The target is the bacteriophage T5 Orf172 DNA-binding domain-containing protein from Moniliophthora roreri.

Target sequence: MDTTILVPLSTVDRPGYIYCYHVVEDRNGIFLFKVGQTCRALQKRIKEWGWCSSREQEWYLDTVWVDRCHKVKHLVHLALIELGFACMEEYCAECDIIHIEIFGIPNANAWRDEIKPLIEDMDCLVNWMY

Starting minibinder sequence: SSKSLKVELDEKKEGGLLRIVIKLEKKDGSKFTEEDLDLIARLLSFIIKNASMFIDSTFTLGPKGNEATIRLKRKSGDDDDELVQKFEDIINN

Here is the predicted structure of the unmutated complex.
């Protein structure tokens, strides 16, 4: 008999990409990275998001597909905060929404050095747990 | 490509690496049309499906939705010309 961990249907996890883009803006040595998730093809997400940005976006195409994308994203966000990287909100006048889950990191190469390795580590941890 | 869309592909072999840059720009400054976005999506789909062949792969979208750049880097090999031709085929239908 399956032991069911009680998880609300609205929080049931699924496979997907953990994606990242760099918001290109001069912030005096602080670089802004959006860390999000999508269960759709990444290029469809880029098409949807790219139209509602008033700033240049640099998308990393070597994204990480994970089995439990909401859990992995959540752990990555918690780990980035624990490392001391500010989680920010950015208003976009073109689409009149507030973009969340943007992290300020003092490293222009943070995707390679910090974020992607962290996603891979959290995916490994989550897969070990389940 | 559409009549107003400029697409340039540049490749350079240097130091055992192949670098490919694909630039897309609306000549008249208008935003990308749905047809333009469909081309971009086909280019990105190929790159994402073949991500393991690239050391680096990025897509930059400009702030006005009228220009974009794909930058790729991989170890140069015997199939470089075939790879470049595949991108040309996607661009030209």
């Amino acid at each position: 008999m399956d032991t069911t961990i009680l998880v609300p249907l609205s929080t049931v996890d699924r496979p997907g990409y953990i994606y990242c883009y760099h918001v290109v803006e001069d912030r005096n040595g602080i670089f802004l990275f959006k860390v999000g998730q999508t269960c759709r093809a990444l290029q469809k997400r880029i098409k949807e998001w790219g139209w509602c940005s008033s700033r240049e976006q640099e998308w990393y195409l070597d994204t990480v597909w994970v089995d439990r994308c909401h859990k992995v994203k959540h752990l990555v966000h918690l780990a980035l905060i624990e490392l001391g990287f500010a989680c920010m909100e950015e208003y976009c006048a073109e689409c009149d929404i507030i973009h969340i889950e943007i992290f300020g990191i003092p490293n222009a190469n943070a995707w390679r050095d910090e974020i992607k390795p962290l996603i891979e580590d959290m995916d490994c941890l989550v897969n070990w747990m389940y | 490509s559409s009549k107003s869309l400029k697409v340039e592909l540049d490749e350079k072999k240097e130091g055992g690496l192949l670098r490919i840059v694909i630039k897309l720009e609306k000549k008249d400054g208008s935003k990308f049309t749905e047809e333009d976005l469909d081309l971009i999506a086909r280019l990105l789909s190929f790159i994402i499906k073949n991500a393991s062949m690239f050391i680096d792969s990025t897509f930059t979208l400009g702030p006005k939705g009228n220009e974009a750049t794909i930058r790729l880097k991989r170890k140069s090999g015997d199939d470089d010309d075939e790879l470049v031709q595949k991108f040309e085929d996607i661009i030209n239908n």

All structures and effects described here are computed, from comparisons of predicted interfaces, and none is measured.

## Mutant 1: p.Leu44Phe

The starting design is the first template, the best design so far on which each mutant is built. Its Leu44, in helix 1, packs against target Gln43, Ile46 and Leu61. With phenylalanine here, predicted binding is greatly reduced. The mutant cannot be placed reliably on the target, possibly because a rigid ring does not fit this space.

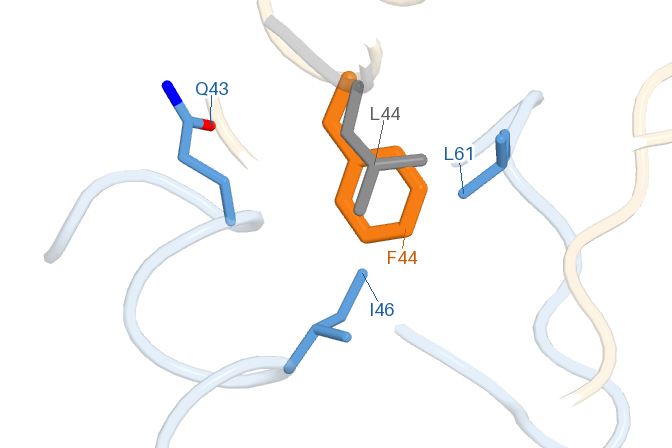
Binder p.Leu44Phe near target Gln43, Ile46 and Leu61, with the old side chain gray, the new one orange and target residues blue. These views use one predicted model apiece and draw its polar contacts as dashes; the description keeps to bonds found in a majority of the models.

## Mutant 2: p.Asp38Trp

Binder Asp38, in helix 1, forms a salt bridge with target Lys47. The tryptophan mutant is a poorer predicted binder. Trp38 finds no lasting contact, and binder Leu44 loses its packing on target Ile46. Removing the charge pair probably contributes, although the added bulk may also matter.

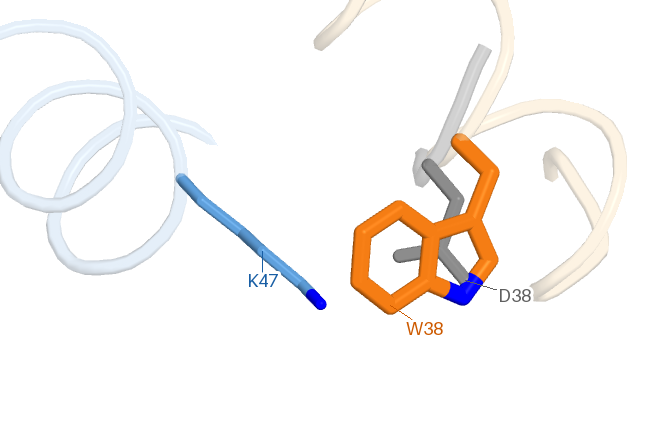
Binder p.Asp38Trp with target Lys47.

## Mutant 3: p.Leu61Met

In strand 3, binder Leu61 rests on target Gly50 and makes a backbone hydrogen bond with Gln57. Methionine leaves predicted binding essentially unchanged. It keeps that bond and packs on target Trp51 instead, apparently trading one nonpolar contact for another.

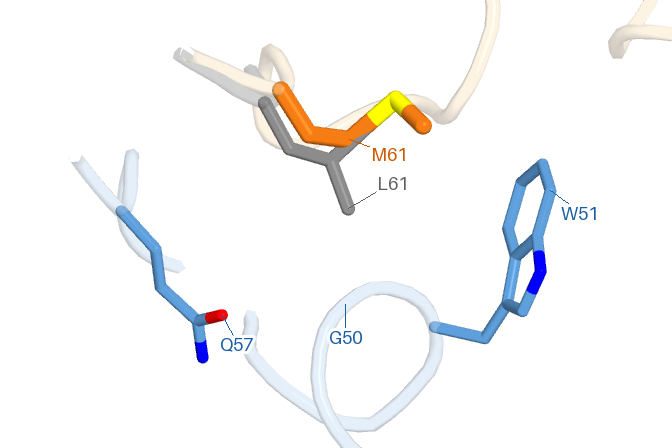
Binder p.Leu61Met with target Gly50, Trp51 and Gln57.

## Mutant 4: p.Glu34Asn

Binder Glu34, in helix 1, also forms a salt bridge with target Lys47. Predicted binding is about the same with asparagine. The shorter, neutral side chain only grazes the lysine, suggesting that this bridge is dispensable while binder Asp38 remains.

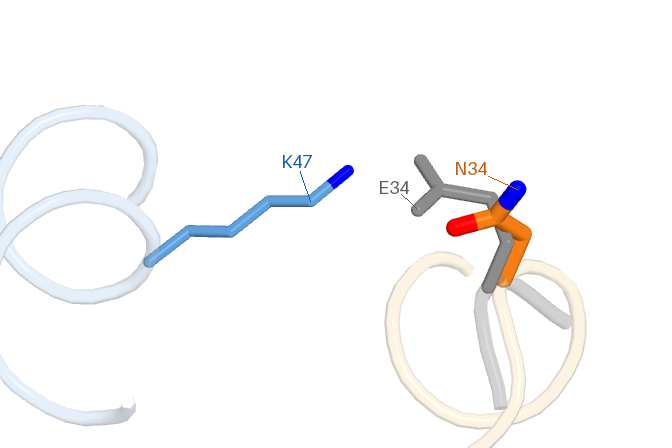
Binder p.Glu34Asn with target Lys47.

## Mutant 5: p.Leu44Ile

This substitution reshapes the binder leucine that lies against target Gln43, Ile46 and Leu61. Predicted binding is effectively unchanged. Ile44 retains those partners, with some rearrangement nearby, so the site seems to accept an aliphatic residue of leucine's size.

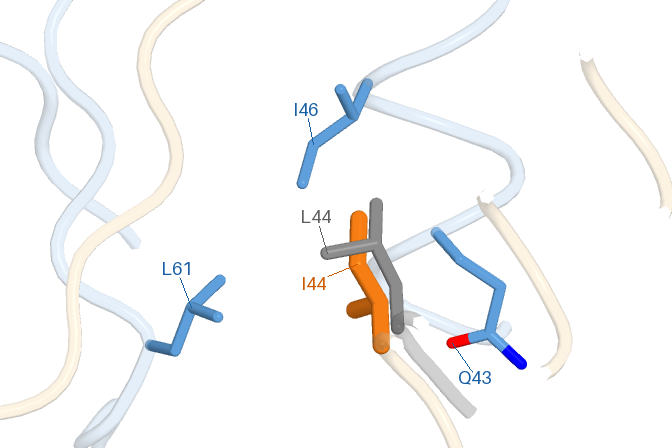
Binder p.Leu44Ile with target Gln43, Ile46 and Leu61.

## Mutant 6: p.Lys31Ser

From a binder loop, Lys31 makes a salt bridge with target Glu94. Serine has no appreciable effect on predicted binding. It makes no persistent contact, so the bridge probably adds little, as is common for charge pairs exposed to water.

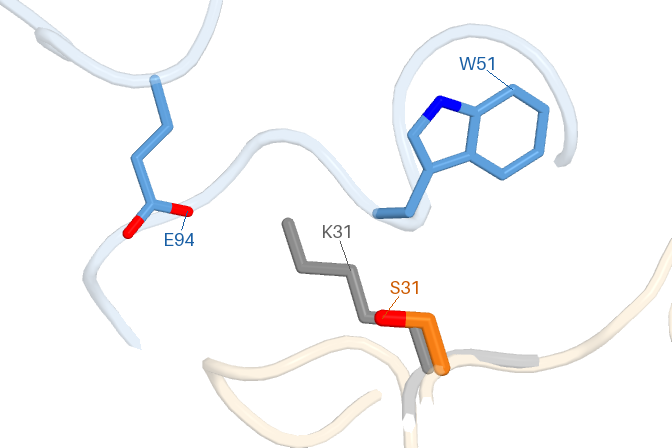
Binder p.Lys31Ser with target Trp51 and Glu94.

## Mutant 7: p.Leu37Lys

Binder Leu37, in helix 1, packs against target Lys47 and Trp51. With lysine, predicted binding is improved, and this mutant becomes the template. Lys37 keeps only the Trp51 contact, and binder Leu44 no longer packs on target Gln43. Lysine may lay its hydrocarbon stem on the ring while its charge stays solvated, but no added contact explains the gain.

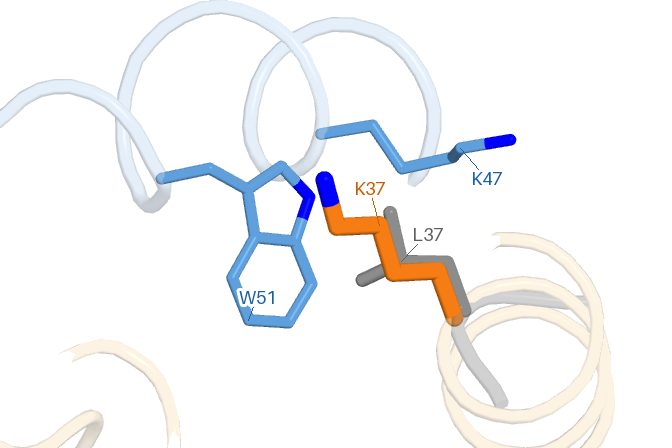
Binder p.Leu37Lys with target Lys47 and Trp51.

## Mutant 8: p.Ile48Glu

In the new template, Ile48 of helix 1 packs on target Leu42 and Gln43. The glutamate mutant is neither a better nor a poorer predicted binder. Glu48 hydrogen bonds to target Tyr17 and the backbone of Leu42 and Gln43, and packs on Tyr17, Ala41 and Leu42. These bonds may only repay the cost of stripping water from a carboxylate.

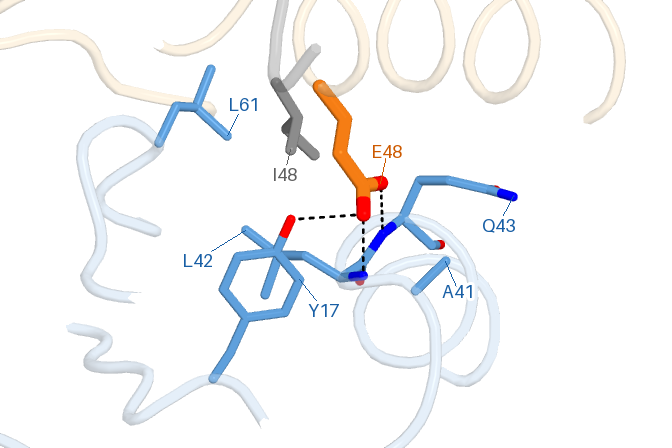
Binder p.Ile48Glu with target Tyr17, Ala41, Leu42, Gln43 and Leu61.

## Mutant 9: p.Ile48Phe

An aromatic ring now replaces the same binder isoleucine, which touches target Leu42 and Gln43. Predicted binding stays about level. Phe48 additionally reaches target Ile46 and Leu61, so this position appears to have room for varied side chains without rewarding extra packing.

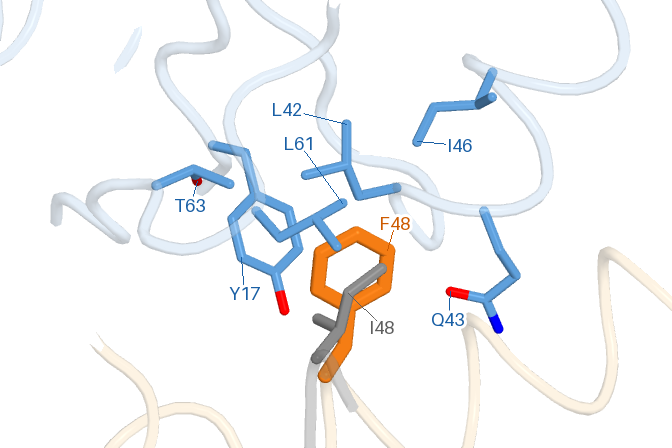
Binder p.Ile48Phe with target Tyr17, Leu42, Gln43, Ile46, Leu61 and Thr63.

## Mutant 10: p.Ser57Glu

Binder Ser57, in strand 3, packs on target Leu61 and shares a backbone hydrogen bond with it. With glutamate, predicted binding is roughly unchanged. Glu57 keeps both interactions and also meets target Asp62, where repulsion between like charges may cancel the added packing.

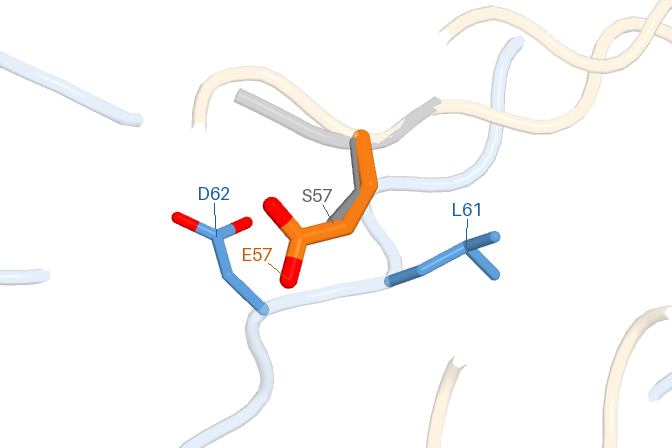
Binder p.Ser57Glu with target Leu61 and Asp62.

## Mutant 11: p.Lys31Tyr

Tyrosine replaces the binder loop lysine that pairs with target Glu94. Predicted binding is much as before. Like serine, Tyr31 has no stable partner on the target, again suggesting that this position contributes little.

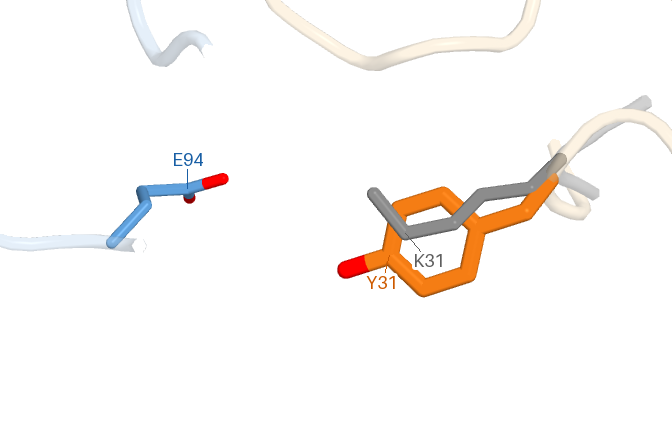
Binder p.Lys31Tyr with target Glu94.

## Mutant 12: p.Phe32Leu

Phe32, in the same binder loop, packs against target Trp51. Predicted binding is weaker with leucine. Leu32 still touches Trp51, and binder Phe59 now does too, but a smaller aliphatic group probably covers the indole less well than an aromatic ring.

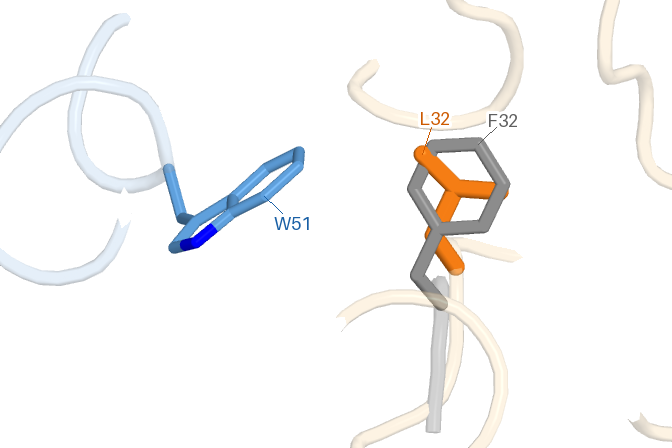
Binder p.Phe32Leu with target Trp51.

## Mutant 13: p.Leu44Trp

In this template, binder Leu44 contacts target Ile46 and Leu61. Tryptophan reduces predicted binding. Trp44 keeps both partners and some contacts form elsewhere, but binder Ser57, Phe59 and Leu61 lose packing on target Leu61, Ile46 and Gly50, respectively. The ring may wedge strand 3 away from the target. Phenylalanine's larger penalty, on the earlier template, suggests that size alone is not the explanation.

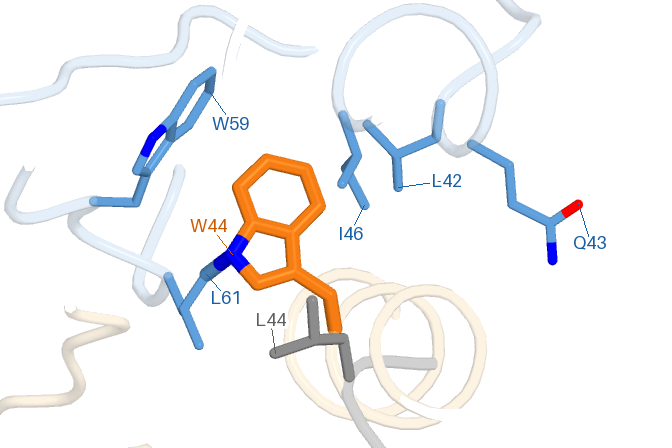
Binder p.Leu44Trp with target Leu42, Gln43, Ile46, Trp59 and Leu61.

## Mutant 14: p.Ala51Trp

Binder Ala51, in helix 1, only brushes target Leu61. The mutant is a poorer predicted binder than the template. The introduced tryptophan settles on no target residue, so the contacts do not explain the loss, though its bulk could disturb the binder's own packing.

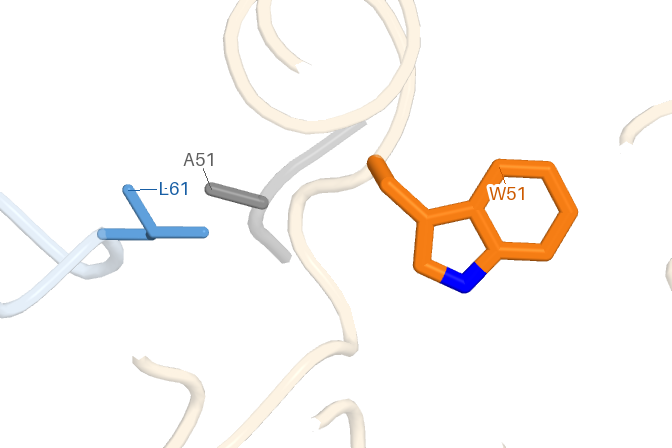
Binder p.Ala51Trp with target Leu61.

## Mutant 15: p.Phe59Val

In strand 3, binder Phe59 packs on target Ile46, Trp59 and Leu61 and makes a backbone hydrogen bond with Trp59. Valine gives stronger predicted binding and joins Lys37 in the template. Val59 keeps only the interactions with Trp59, while binder Lys37, Thr58 and Leu61 gain packing on target Lys47, Glu58 and Trp59, respectively. A smaller, β-branched residue suits a strand and may let the surfaces settle closer. The Thr58 contact also appears in unimproved mutants, so it is unlikely to be the cause.

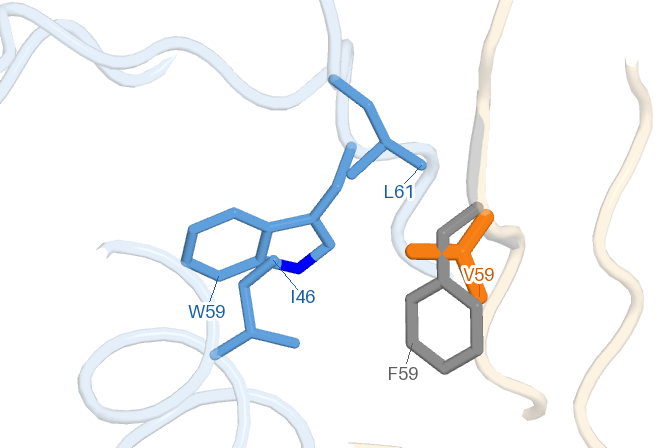
Binder p.Phe59Val with target Ile46, Trp59 and Leu61.

## Mutant 16: p.Thr60Arg

Thr60, next along the binder strand, packs on target Glu56. Arginine makes no clear difference to predicted binding. Arg60 keeps the packing and adds salt bridges to target Glu56 and Glu58, whose benefit may be offset by desolvating and ordering a long side chain.

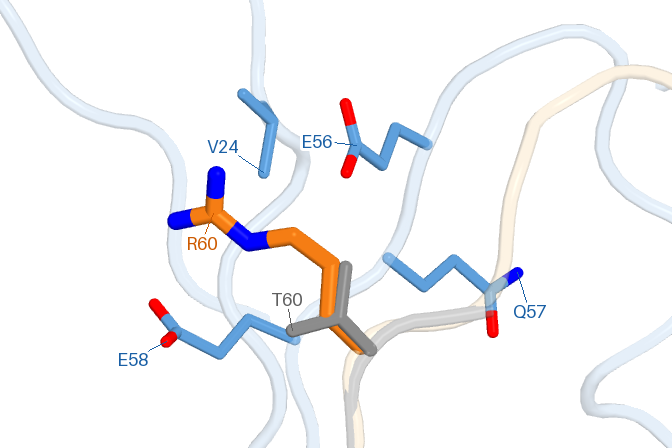
Binder p.Thr60Arg with target Val24, Glu56, Gln57 and Glu58.

## Mutant 17: p.Ser57Asn

Binder Ser57 still engages target Leu61 through packing and a backbone hydrogen bond. Predicted binding is reduced with asparagine. Asn57 preserves both interactions, leaving the loss unexplained by contacts, although asparagine is generally less suited to strands.

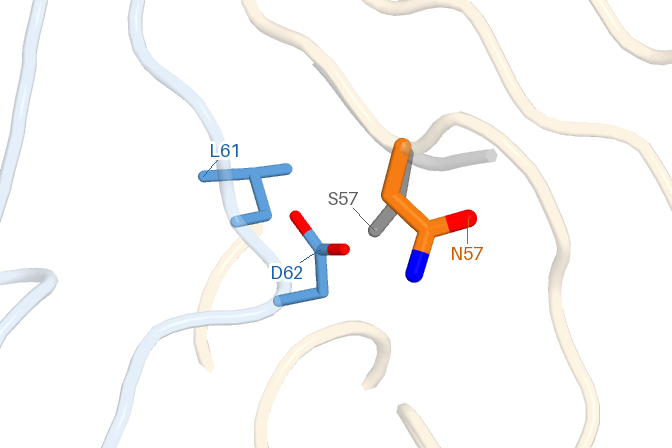
Binder p.Ser57Asn with target Leu61 and Asp62.

## Mutant 18: p.Ser57His

Histidine replaces the same binder serine opposite target Leu61. The result is a much poorer predicted binder. His57 keeps the original interactions, packs on target Asp62 and adds hydrogen bonds to the backbone of Leu61 and Asp62, but binder Ile47 loses contact with target Leu61. Since glutamate is tolerated on the previous template, bulk close to the backbone, as in histidine and asparagine, may matter more than length.

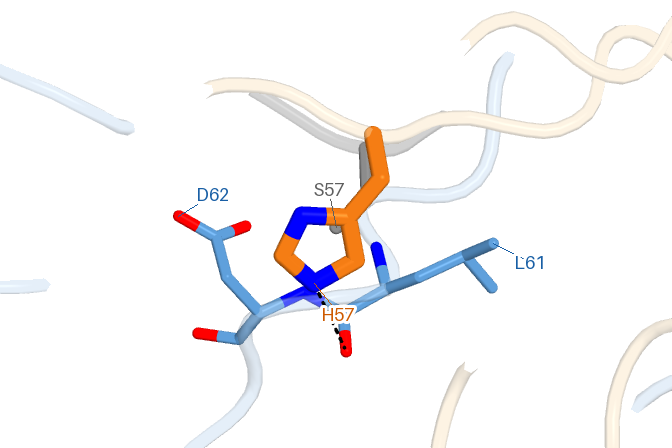
Binder p.Ser57His with target Leu61 and Asp62.

## Mutant 19: p.Leu61Lys

Binder Leu61 now packs on target Gly50, Trp51 and Trp59, with its backbone hydrogen bond to Gln57 intact. Lysine weakens predicted binding. Lys61 keeps that bond, packs on Gly50, Trp51 and Gln57, and hydrogen bonds to the backbone of Gly50, Ser53 and Arg55. However, it leaves Trp59, and binder Pro63 loses target Glu56. Given the tolerance of methionine, the likely cost is a charge in a site that prefers nonpolar packing.

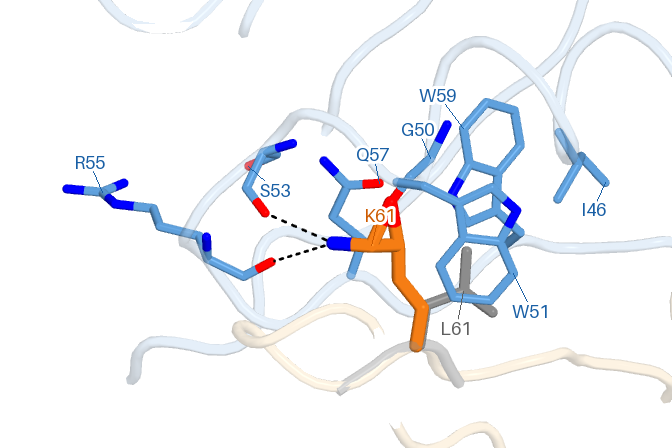
Binder p.Leu61Lys with target Ile46, Gly50, Trp51, Ser53, Arg55, Gln57 and Trp59.

## Final design

The best design is p.Leu37Lys + p.Phe59Val. Its interface is confidently modelled, and its predicted binding is much stronger than that of the starting design.

Final sequence: SSKSLKVELDEKKEGGLLRIVIKLEKKDGSKFTEEDKDLIARLLSFIIKNASMFIDSTVTLGPKGNEATIRLKRKSGDDDDELVQKFEDIINN

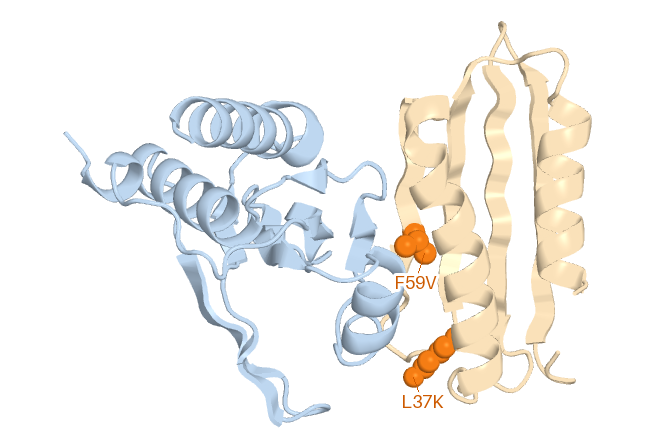
The final complex, with the target pale blue, the binder pale orange and the side chains that differ from the start as orange spheres.

The predictions favor a binder strand that pairs through the backbone of residues 57, 59 and 61 with target Leu61, Trp59 and Gln57, respectively. Along it, they favor serine at 57, valine over phenylalanine at 59, and a nonpolar leucine or methionine at 61. Target Trp51 is best served by an aromatic binder residue at 32 and lysine rather than leucine at 37. Target Lys47 appears to want aspartate at binder position 38, and the Ile46 and Leu61 patch wants leucine or isoleucine at 44.

Binder positions 31, 34, 48 and 60 tolerate the substitutions tried, and extra salt bridges or hydrogen bonds do not by themselves improve predicted binding. The predictions disfavor aromatic rings at binder position 44, tryptophan at 38 or 51, leucine at 32, asparagine and especially histidine at 57, and lysine at 61.